A proline, the second of two in a row, sits in a long, charge-rich loop of the target, a bacterial ArsR family transcriptional regulator. The binder is a 119-residue nanobody, and each round compares one variant of it with the running best. All structures and binding outcomes here are computed predictions, with nothing measured.

Target sequence: MDQVEVFKALSNKTRLMILQWLKEPELHFPPQDRDMKEVGVCVGQIHCKAQLTQSTISEYLSILQRSGLIESTRIGQWTYYKRNEAACLEFKQLIETSI

Starting nanobody: EVQLVESGGGVVQPGGSLRLSCAASGFTISDYAMYWYRQAAGIERELIASISSDGQTRYVDSVKGRFTISRDNSENTMYLQMNSLRAEDTGLYYCATGLRIGGLVKNVWGQGTLVTVSS

Here is the predicted structure of the unmutated complex.
């Protein structure tokens, strides 16, 4: 885990909110075609909920993904994002024991 | 024309059972994740169960062990078997999915079927 990249990724209100939404995605997003926890939330749904431009949301998702906190899955022409639970647990444990 | 129609709601005693059906038309149910929601009076709709296109099931804690989601692909119908019903289970039950239309996911909802668990 690159600790600095994780802190940078979470130092934005919207990126933090996206991570929080993906923790319990069925509470935050309407029904979609694929399972939200196994596959993830369709990028279009994240864009709609965030109410920011597509380019801004794409940049934010890229930042979160490079930090390791979220993963993407492509099915056909559709991209889905879900929380990387192992990475999030590792970060929680780091904070608890070292910071 | 895409449509979801729920049926099987009714009035039951606490501890009773009901089986809800969700008949789909205009699309193939096995290609999509399918969802059951419920709405009690004065409360937002809440997800209670889902089944993936591959048949994997998920439940919220309040119904886990009491409700079973399933589907019959040959009938293009999803089911919710509800056992050990409680007063808290009273509400409108909706089935739902998201269809891929153009570049977007479009939500599809049924009209709902009423379940009343009388104390």
């Amino acid at each position: 885990m690159d600790q600095v990249e994780v802190f940078k990724a979470l130092s934005n209100k919207t990126r933090l909110m996206i991570l929080q939404w993906l923790k319990e995605p069925e509470l935050h997003f309407p029904p979609q075609d694929r399972d939200m926890k196994e596959v993830g939330v369709c990028v279009g749904q994240i864009h709609c909920k965030a109410q920011l431009t597509q380019s801004t949301i794409s940049e934010y998702l890229s930042i979160l993904q490079r930090s390791g906190l979220i993963e993407s899955t492509r099915i056909g022409q559709w991209t889905y994002y879900k929380r990387n639970e192992a990475a999030c647990l590792e970060f929680k444990q780091l904070i608890e024991t070292s910071i | 024309e895409v449509q979801l129609v729920e049926s099987g709601g009714g009035v039951v005693q606490p501890g009773g059972s009901l089986r809800l059906s969700c008949a789909a038309s205009g699309f193939t149910i096995s290609d999509y994740a399918m969802y059951w929601y419920r709405q009690a009076a004065g409360i937002e709709r809440e997800l209670i169960a889902s089944i993936s296109s591959d048949g994997q099931t998920r439940y919220v804690d309040s119904v886990k062990g009491r409700f079973t989601i399933s589907r019959d692909n040959s009938e293009n119908t999803m089911y919710l078997q509800m056992n050990s019903l409680r007063a808290e289970d009273t509400g409108l039950y909706y089935c739902a999915t998201g269809l891929r239309i153009g570049g977007l996911v479009k939500n599809v909802w049924g009209q709902g079927t009423l379940v009343t668990v009388s104390s």

Numbering runs sequentially along each chain and follows no antibody scheme. Every swap is in the binder. The starting design, the initial running best, has no reliable placement on the target, so its contacts are unknown.

Round 1 swaps R to P at position 58, in CDR2, where the arginine has no assignable partner. The prediction: a worse binder. The variant cannot be placed reliably either. Proline removes a charge and constrains the backbone, and either change could be responsible.

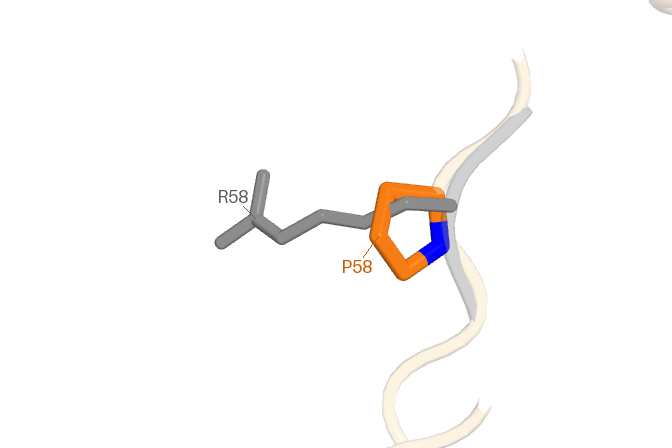
R to P at position 58, with the old side chain in gray and the new in orange; target residues, blue in close-ups, are too distant to appear. Dashes in these pictures mark polar contacts in a single prediction; the text follows the consensus of the predictions, so the two can differ.

Round 2 swaps Y to T at position 35, a CDR1 tyrosine whose contacts are undefined. Under this swap, predicted binding to the target is worse. No dependable pose emerges, though a short, branched threonine plausibly covers less surface than an aromatic ring.

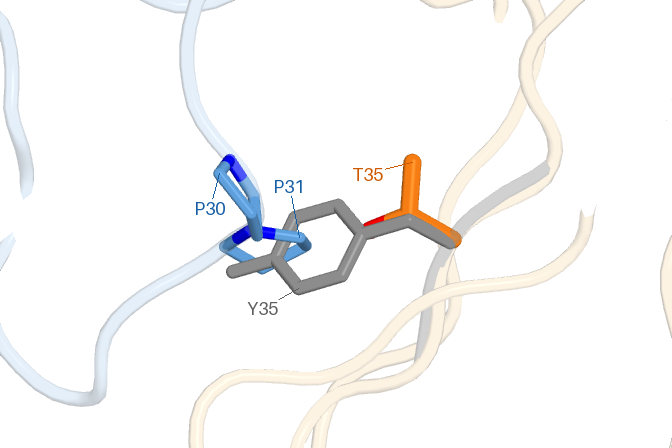
Y to T at position 35, overlaid in the variant's pose near target P30 and P31.

Round 3 swaps S to G at position 50, in CDR2, again with no known partner. The thing to know about this swap is that it weakens the modelled interaction with the target. The placement stays uncertain, so the lost hydroxyl and the added flexibility are only candidate causes.

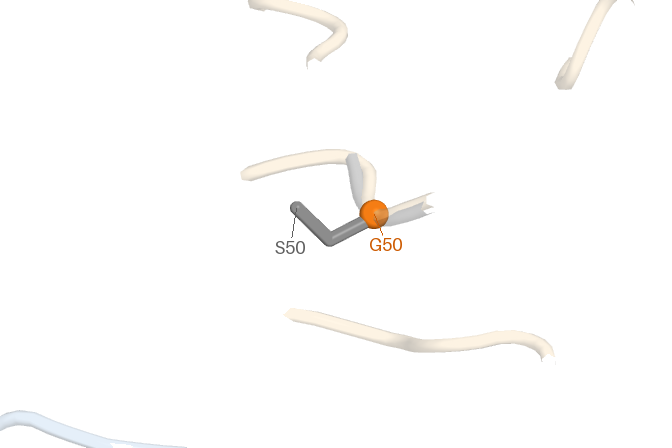
S to G at position 50, overlaid, with no target residue near enough to draw.

Round 4 swaps S to Y at position 52, another CDR2 serine with unresolved surroundings. Taken on its own, the swap appears to disfavor binding in the prediction. A large ring may crowd this position, but there is no trustworthy geometry to confirm it.

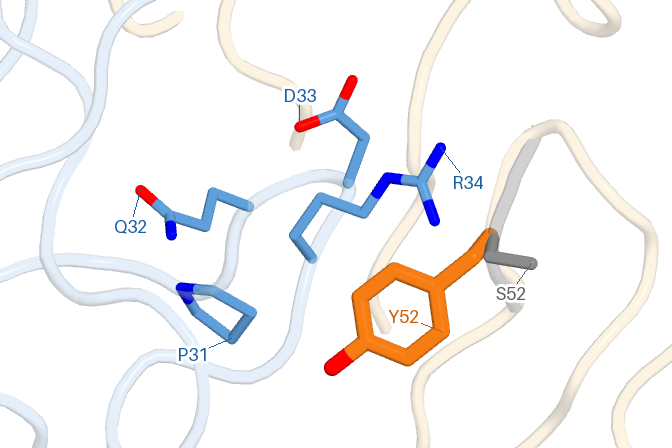
S to Y at position 52, overlaid in the variant's pose near target P31, Q32, D33 and R34.

Round 5 swaps R to K at position 58, the arginine's partners still being unknown. This leaves the binder's predicted hold on the target looser than that of the running best. The pose remains unsettled. Since lysine is also positive, charge alone seems insufficient here.

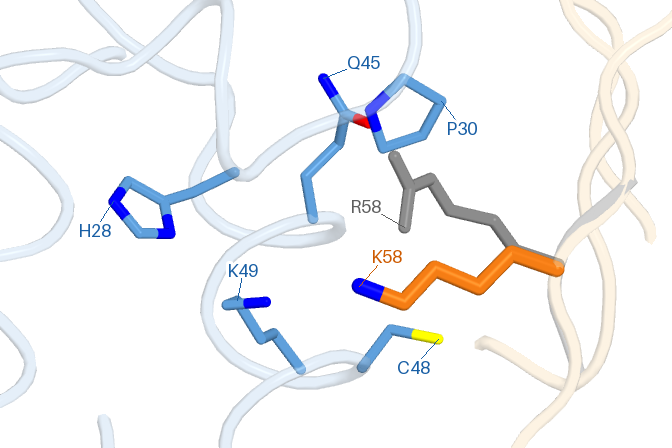
R to K at position 58, overlaid in the variant's pose near target H28, P30, Q45, C48 and K49.

Round 6 swaps G to N at position 98, a CDR3 glycine with no established contacts. According to the prediction, the swap makes the binder worse at holding the target. No credible interface is available to explain this, although the loop may need glycine's small size or backbone freedom.

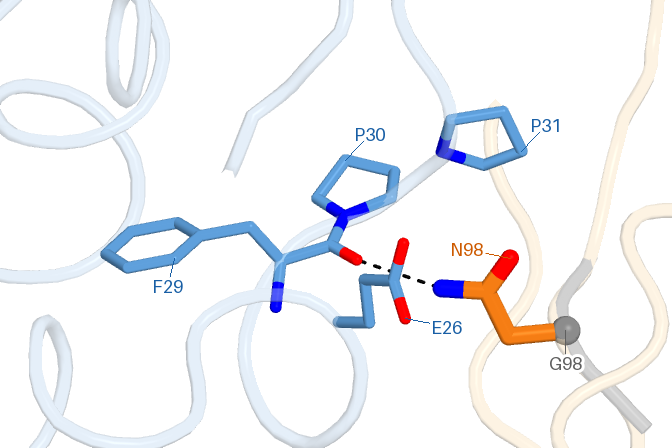
G to N at position 98, overlaid in the variant's pose near target E26, F29, P30 and P31.

Round 7 swaps R to Y at position 58, replacing the same unplaced arginine. The computed result: essentially no change in binding. This variant also lacks a firm pose. A large, flat side chain may substitute for arginine better than lysine or proline does. The starting design remains the running best.

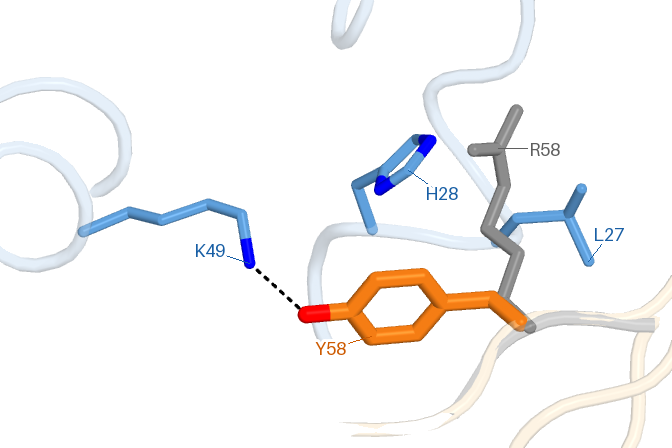
R to Y at position 58, overlaid in the variant's pose near target L27, H28 and K49.

Round 8 swaps Q to R at position 56, a CDR2 glutamine with undetermined contacts. Under this swap, binding to the target is predicted to be better. The complex now has a well-defined pose, in which binder R56 lies against target E38 and forms a salt bridge with it. A long, positive side chain suits that acidic loop residue and probably helps fix the binder's orientation. R56 is carried forward.

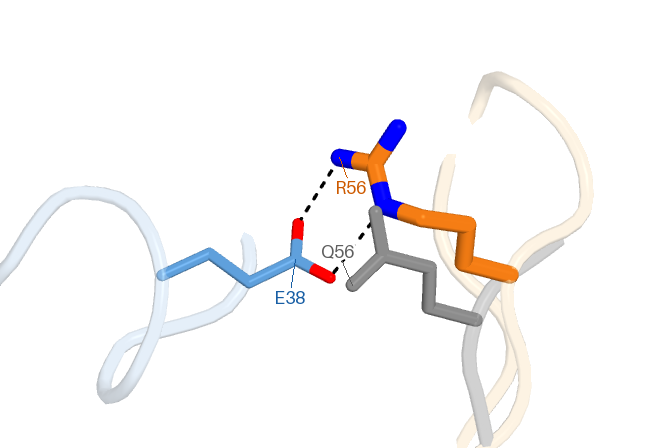
Q to R at position 56, beside target E38.

Round 9 swaps R to N at position 58. In the running best, this arginine forms salt bridges with target E26 and D35 and rests against target K37. The thing to know is that the swap greatly weakens the predicted interaction. The binder no longer settles into a reliable pose. Asparagine is short and neutral, so it presumably cannot span the two acids. Tyrosine's tolerance here may reflect its greater reach, or a background with no settled interface to lose.

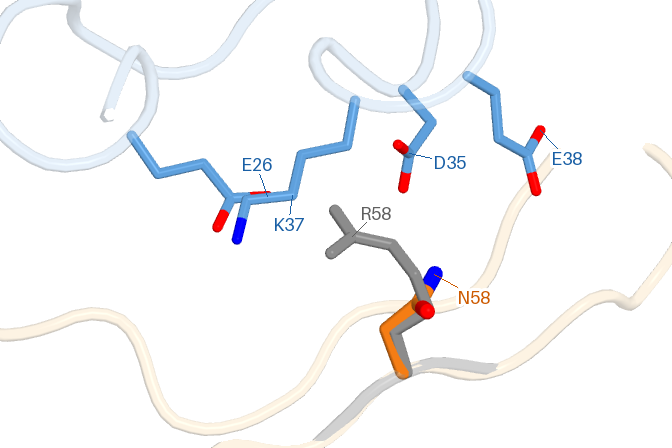
R to N at position 58, laid onto the earlier pose with target E26, D35, K37 and E38.

Round 10 swaps S to R at position 52, where the serine only grazes target E38. Taken on its own, this swap is predicted to disfavor binding. The placement becomes uncertain. Nearby acids might seem to invite an arginine, but tyrosine also fares worse here, which suggests that room is limited.

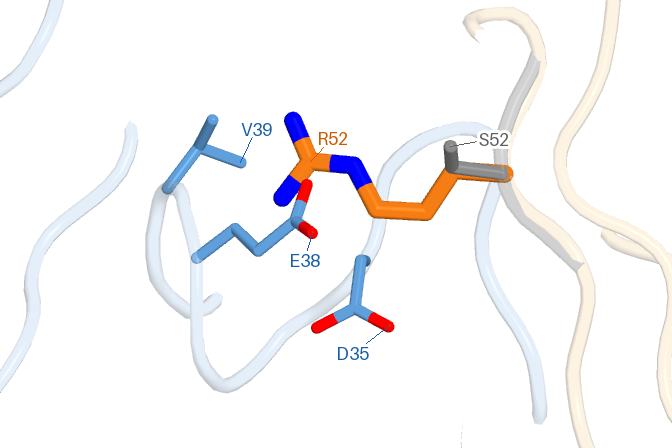
S to R at position 52, laid onto the earlier pose with target D35, E38 and V39.

Round 11 swaps Y to A at position 35. The tyrosine lies against target P31 and hydrogen-bonds to the backbone of target Q32. The swap leaves the modelled hold on the target looser than in the running best. No clear pose survives. Alanine offers neither a ring to cover the proline nor a hydroxyl to reach the backbone, and threonine is probably too short for either job.

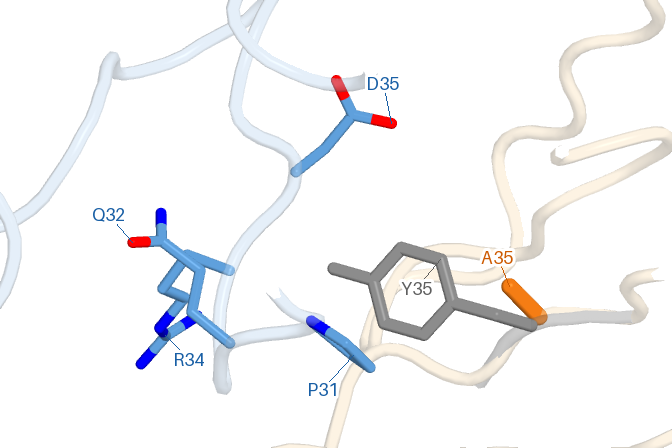
Y to A at position 35, laid onto the earlier pose with target P31, Q32, R34 and D35.

Round 12 swaps N to V at position 107, in CDR3. The asparagine touches target P30 and hydrogen-bonds to the backbone of target P31. According to the prediction, the swap makes the binder better at holding the target. Valine gives up that bond and sits against P31, whose nonpolar ring likely suits a hydrocarbon neighbor. Elsewhere, binder Y35 meets target M36, binder S50 hydrogen-bonds to target E26, and binder S52 meets target D35, while binder A33 loses its packing against target R34. Part of the gain may therefore come from a resettling of the interface. V107 is kept.

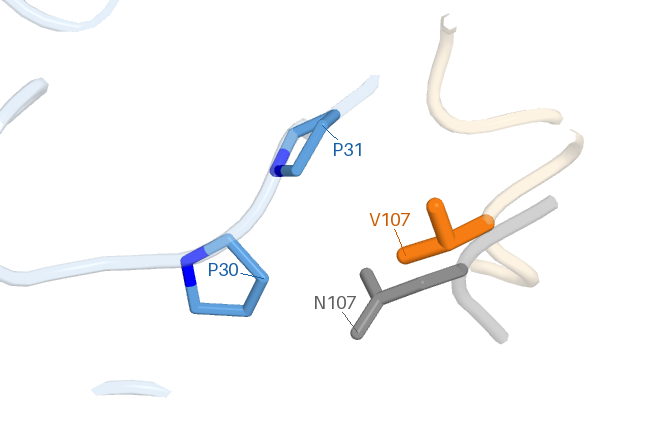
N to V at position 107, beside target P30 and P31.

Round 13 swaps D to S at position 54, a CDR2 aspartate with no consistent target contact. The prediction: a better binder. The new serine hydrogen-bonds to target E38, and binder S52 now does too. Removing a negative charge probably relieves repulsion and lets small hydroxyl groups gather around the glutamate. S54 joins the running best.

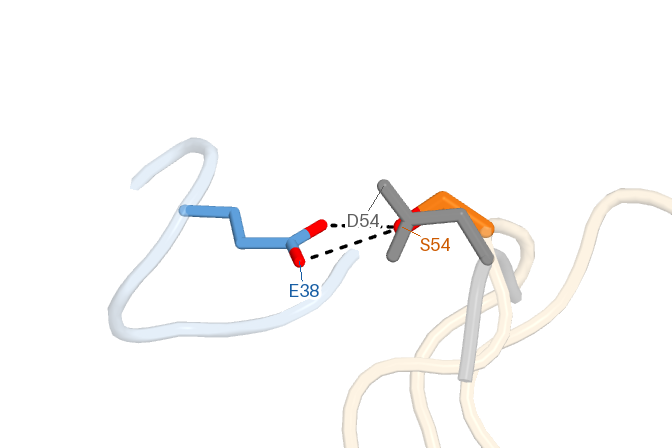
D to S at position 54, beside target E38.

Round 14 swaps G to T at position 102, a CDR3 glycine that just brushes target W78. Under this swap, predicted binding is essentially unaffected. Threonine finds no lasting partner, so its extra atoms seem to add nothing to the interface. The glycine stays.

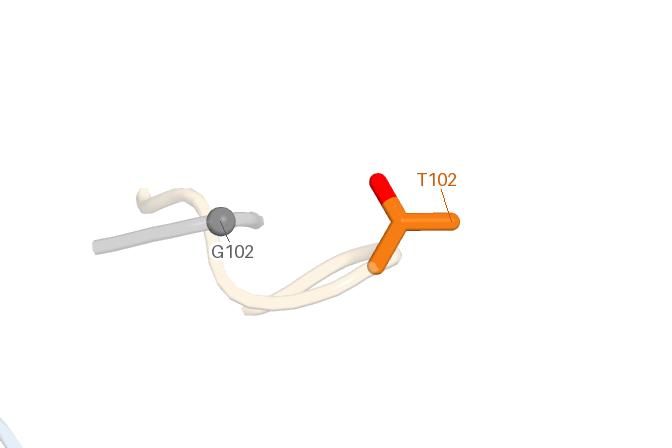
G to T at position 102, overlaid, with no target residue near enough to draw.

Round 15 swaps Y to W at position 35. The tyrosine now nestles among target E26, P31 and M36, still bonded to the backbone of target Q32. The thing to know about this swap is that it sharply weakens the computed interaction. The variant has no dependable placement. Tryptophan is probably too broad, and it lacks the hydroxyl. With smaller residues also faring worse, the position appears to need tyrosine's particular shape and chemistry.

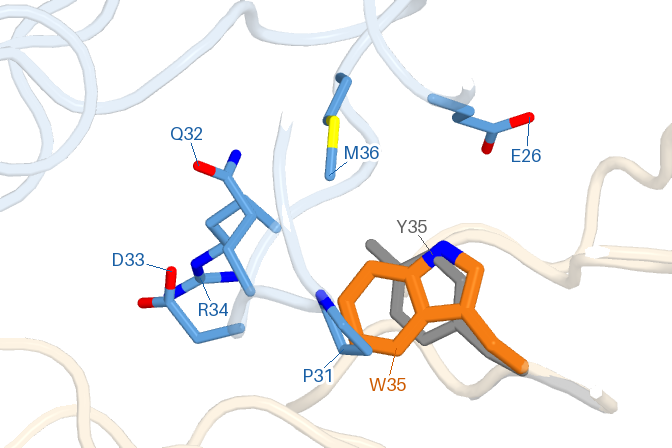
Y to W at position 35, laid onto the earlier pose with target E26, P31, Q32, D33, R34 and M36.

Round 16 swaps R to Y at position 100, in CDR3, where the arginine leans on target D33 and W78. Taken on its own, the swap appears to disfavor modelled binding. Tyrosine keeps both partners, adds target C42 and hydrogen-bonds to target Y80, so the contacts do not explain the decline. Losing a positive charge beside the acidic D33 may outweigh those additions. The arginine stays.

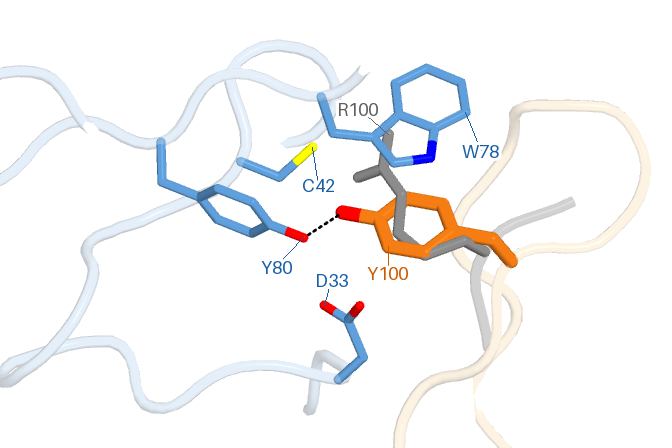
R to Y at position 100, with target D33, C42, W78 and Y80.

Round 17 swaps V to L at position 105, a CDR3 valine resting against target Q32 and Q45. This leaves the predicted hold on the target far tighter than that of the running best. Leucine retains both glutamines and also reaches target D33, which binder R100 no longer presses against. The longer side chain likely fills the space between the target's loop and the helix bearing Q45 more completely. L105 is carried forward.

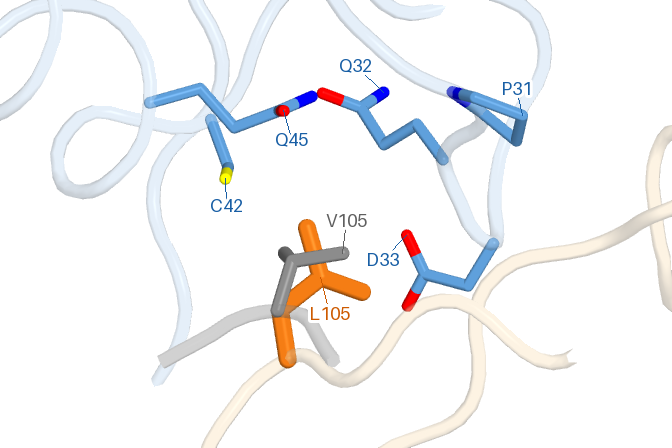
V to L at position 105, with target P31, Q32, D33, C42 and Q45.

Round 18 swaps T to S at position 57, a CDR2 threonine with no persistent partner on the target. According to the prediction, the binder is no better or worse at holding the target. Serine makes no stable contact either, suggesting that the lost methyl group matters little. The threonine stays.

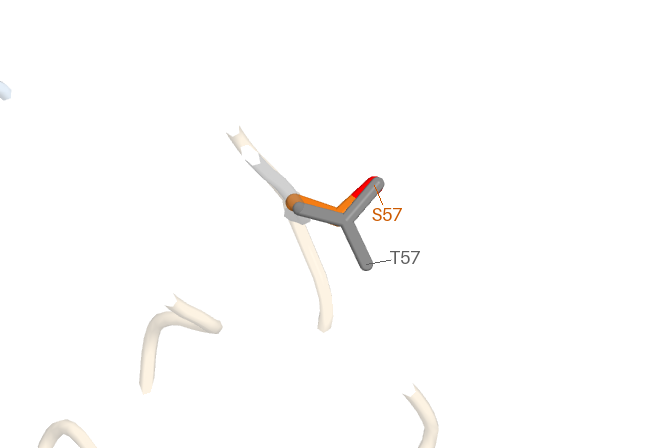
T to S at position 57, with no target residue near enough to draw.

The best design overall combines Q to R at position 56, N to V at position 107, D to S at position 54 and V to L at position 105. It is predicted to bind far better than the start, with a confidently modelled interface.

Its sequence: EVQLVESGGGVVQPGGSLRLSCAASGFTISDYAMYWYRQAAGIERELIASISSSGRTRYVDSVKGRFTISRDNSENTMYLQMNSLRAEDTGLYYCATGLRIGGLLKVVWGQGTLVTVSS

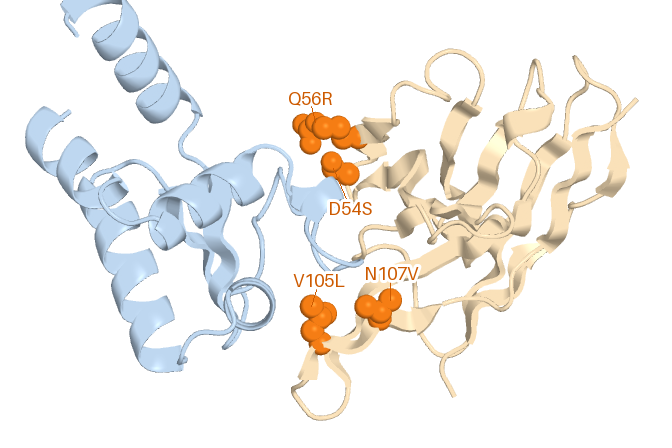
The whole final complex, with the target in pale blue, the binder in pale orange and the side chains that differ from the start as orange spheres.

The predictions favor a binder that wraps the target's loop from P31 to E38. Target P31 takes aromatic and nonpolar neighbors: binder Y35, Y37, A96, V107 and W109. The target's acids take arginines, with binder R56 pairing with E38, R58 with E26 and D35, and R100 with D33, while R100 also meets target W78 and Y80. Small hydroxyls complete this network, from binder S50 to target E26 and from binder S52 and S54 to target E38. At binder position 105, leucine suits target Q32, D33 and Q45 better than valine does.

On the binder, the predictions favor keeping tyrosine at 35, serine at 50, glycine at 98 and arginine at 58 and 100, while avoiding bulk at 52 and a negative charge at 54. Positions 57 and 102 tolerate the swaps tried but gain nothing from them.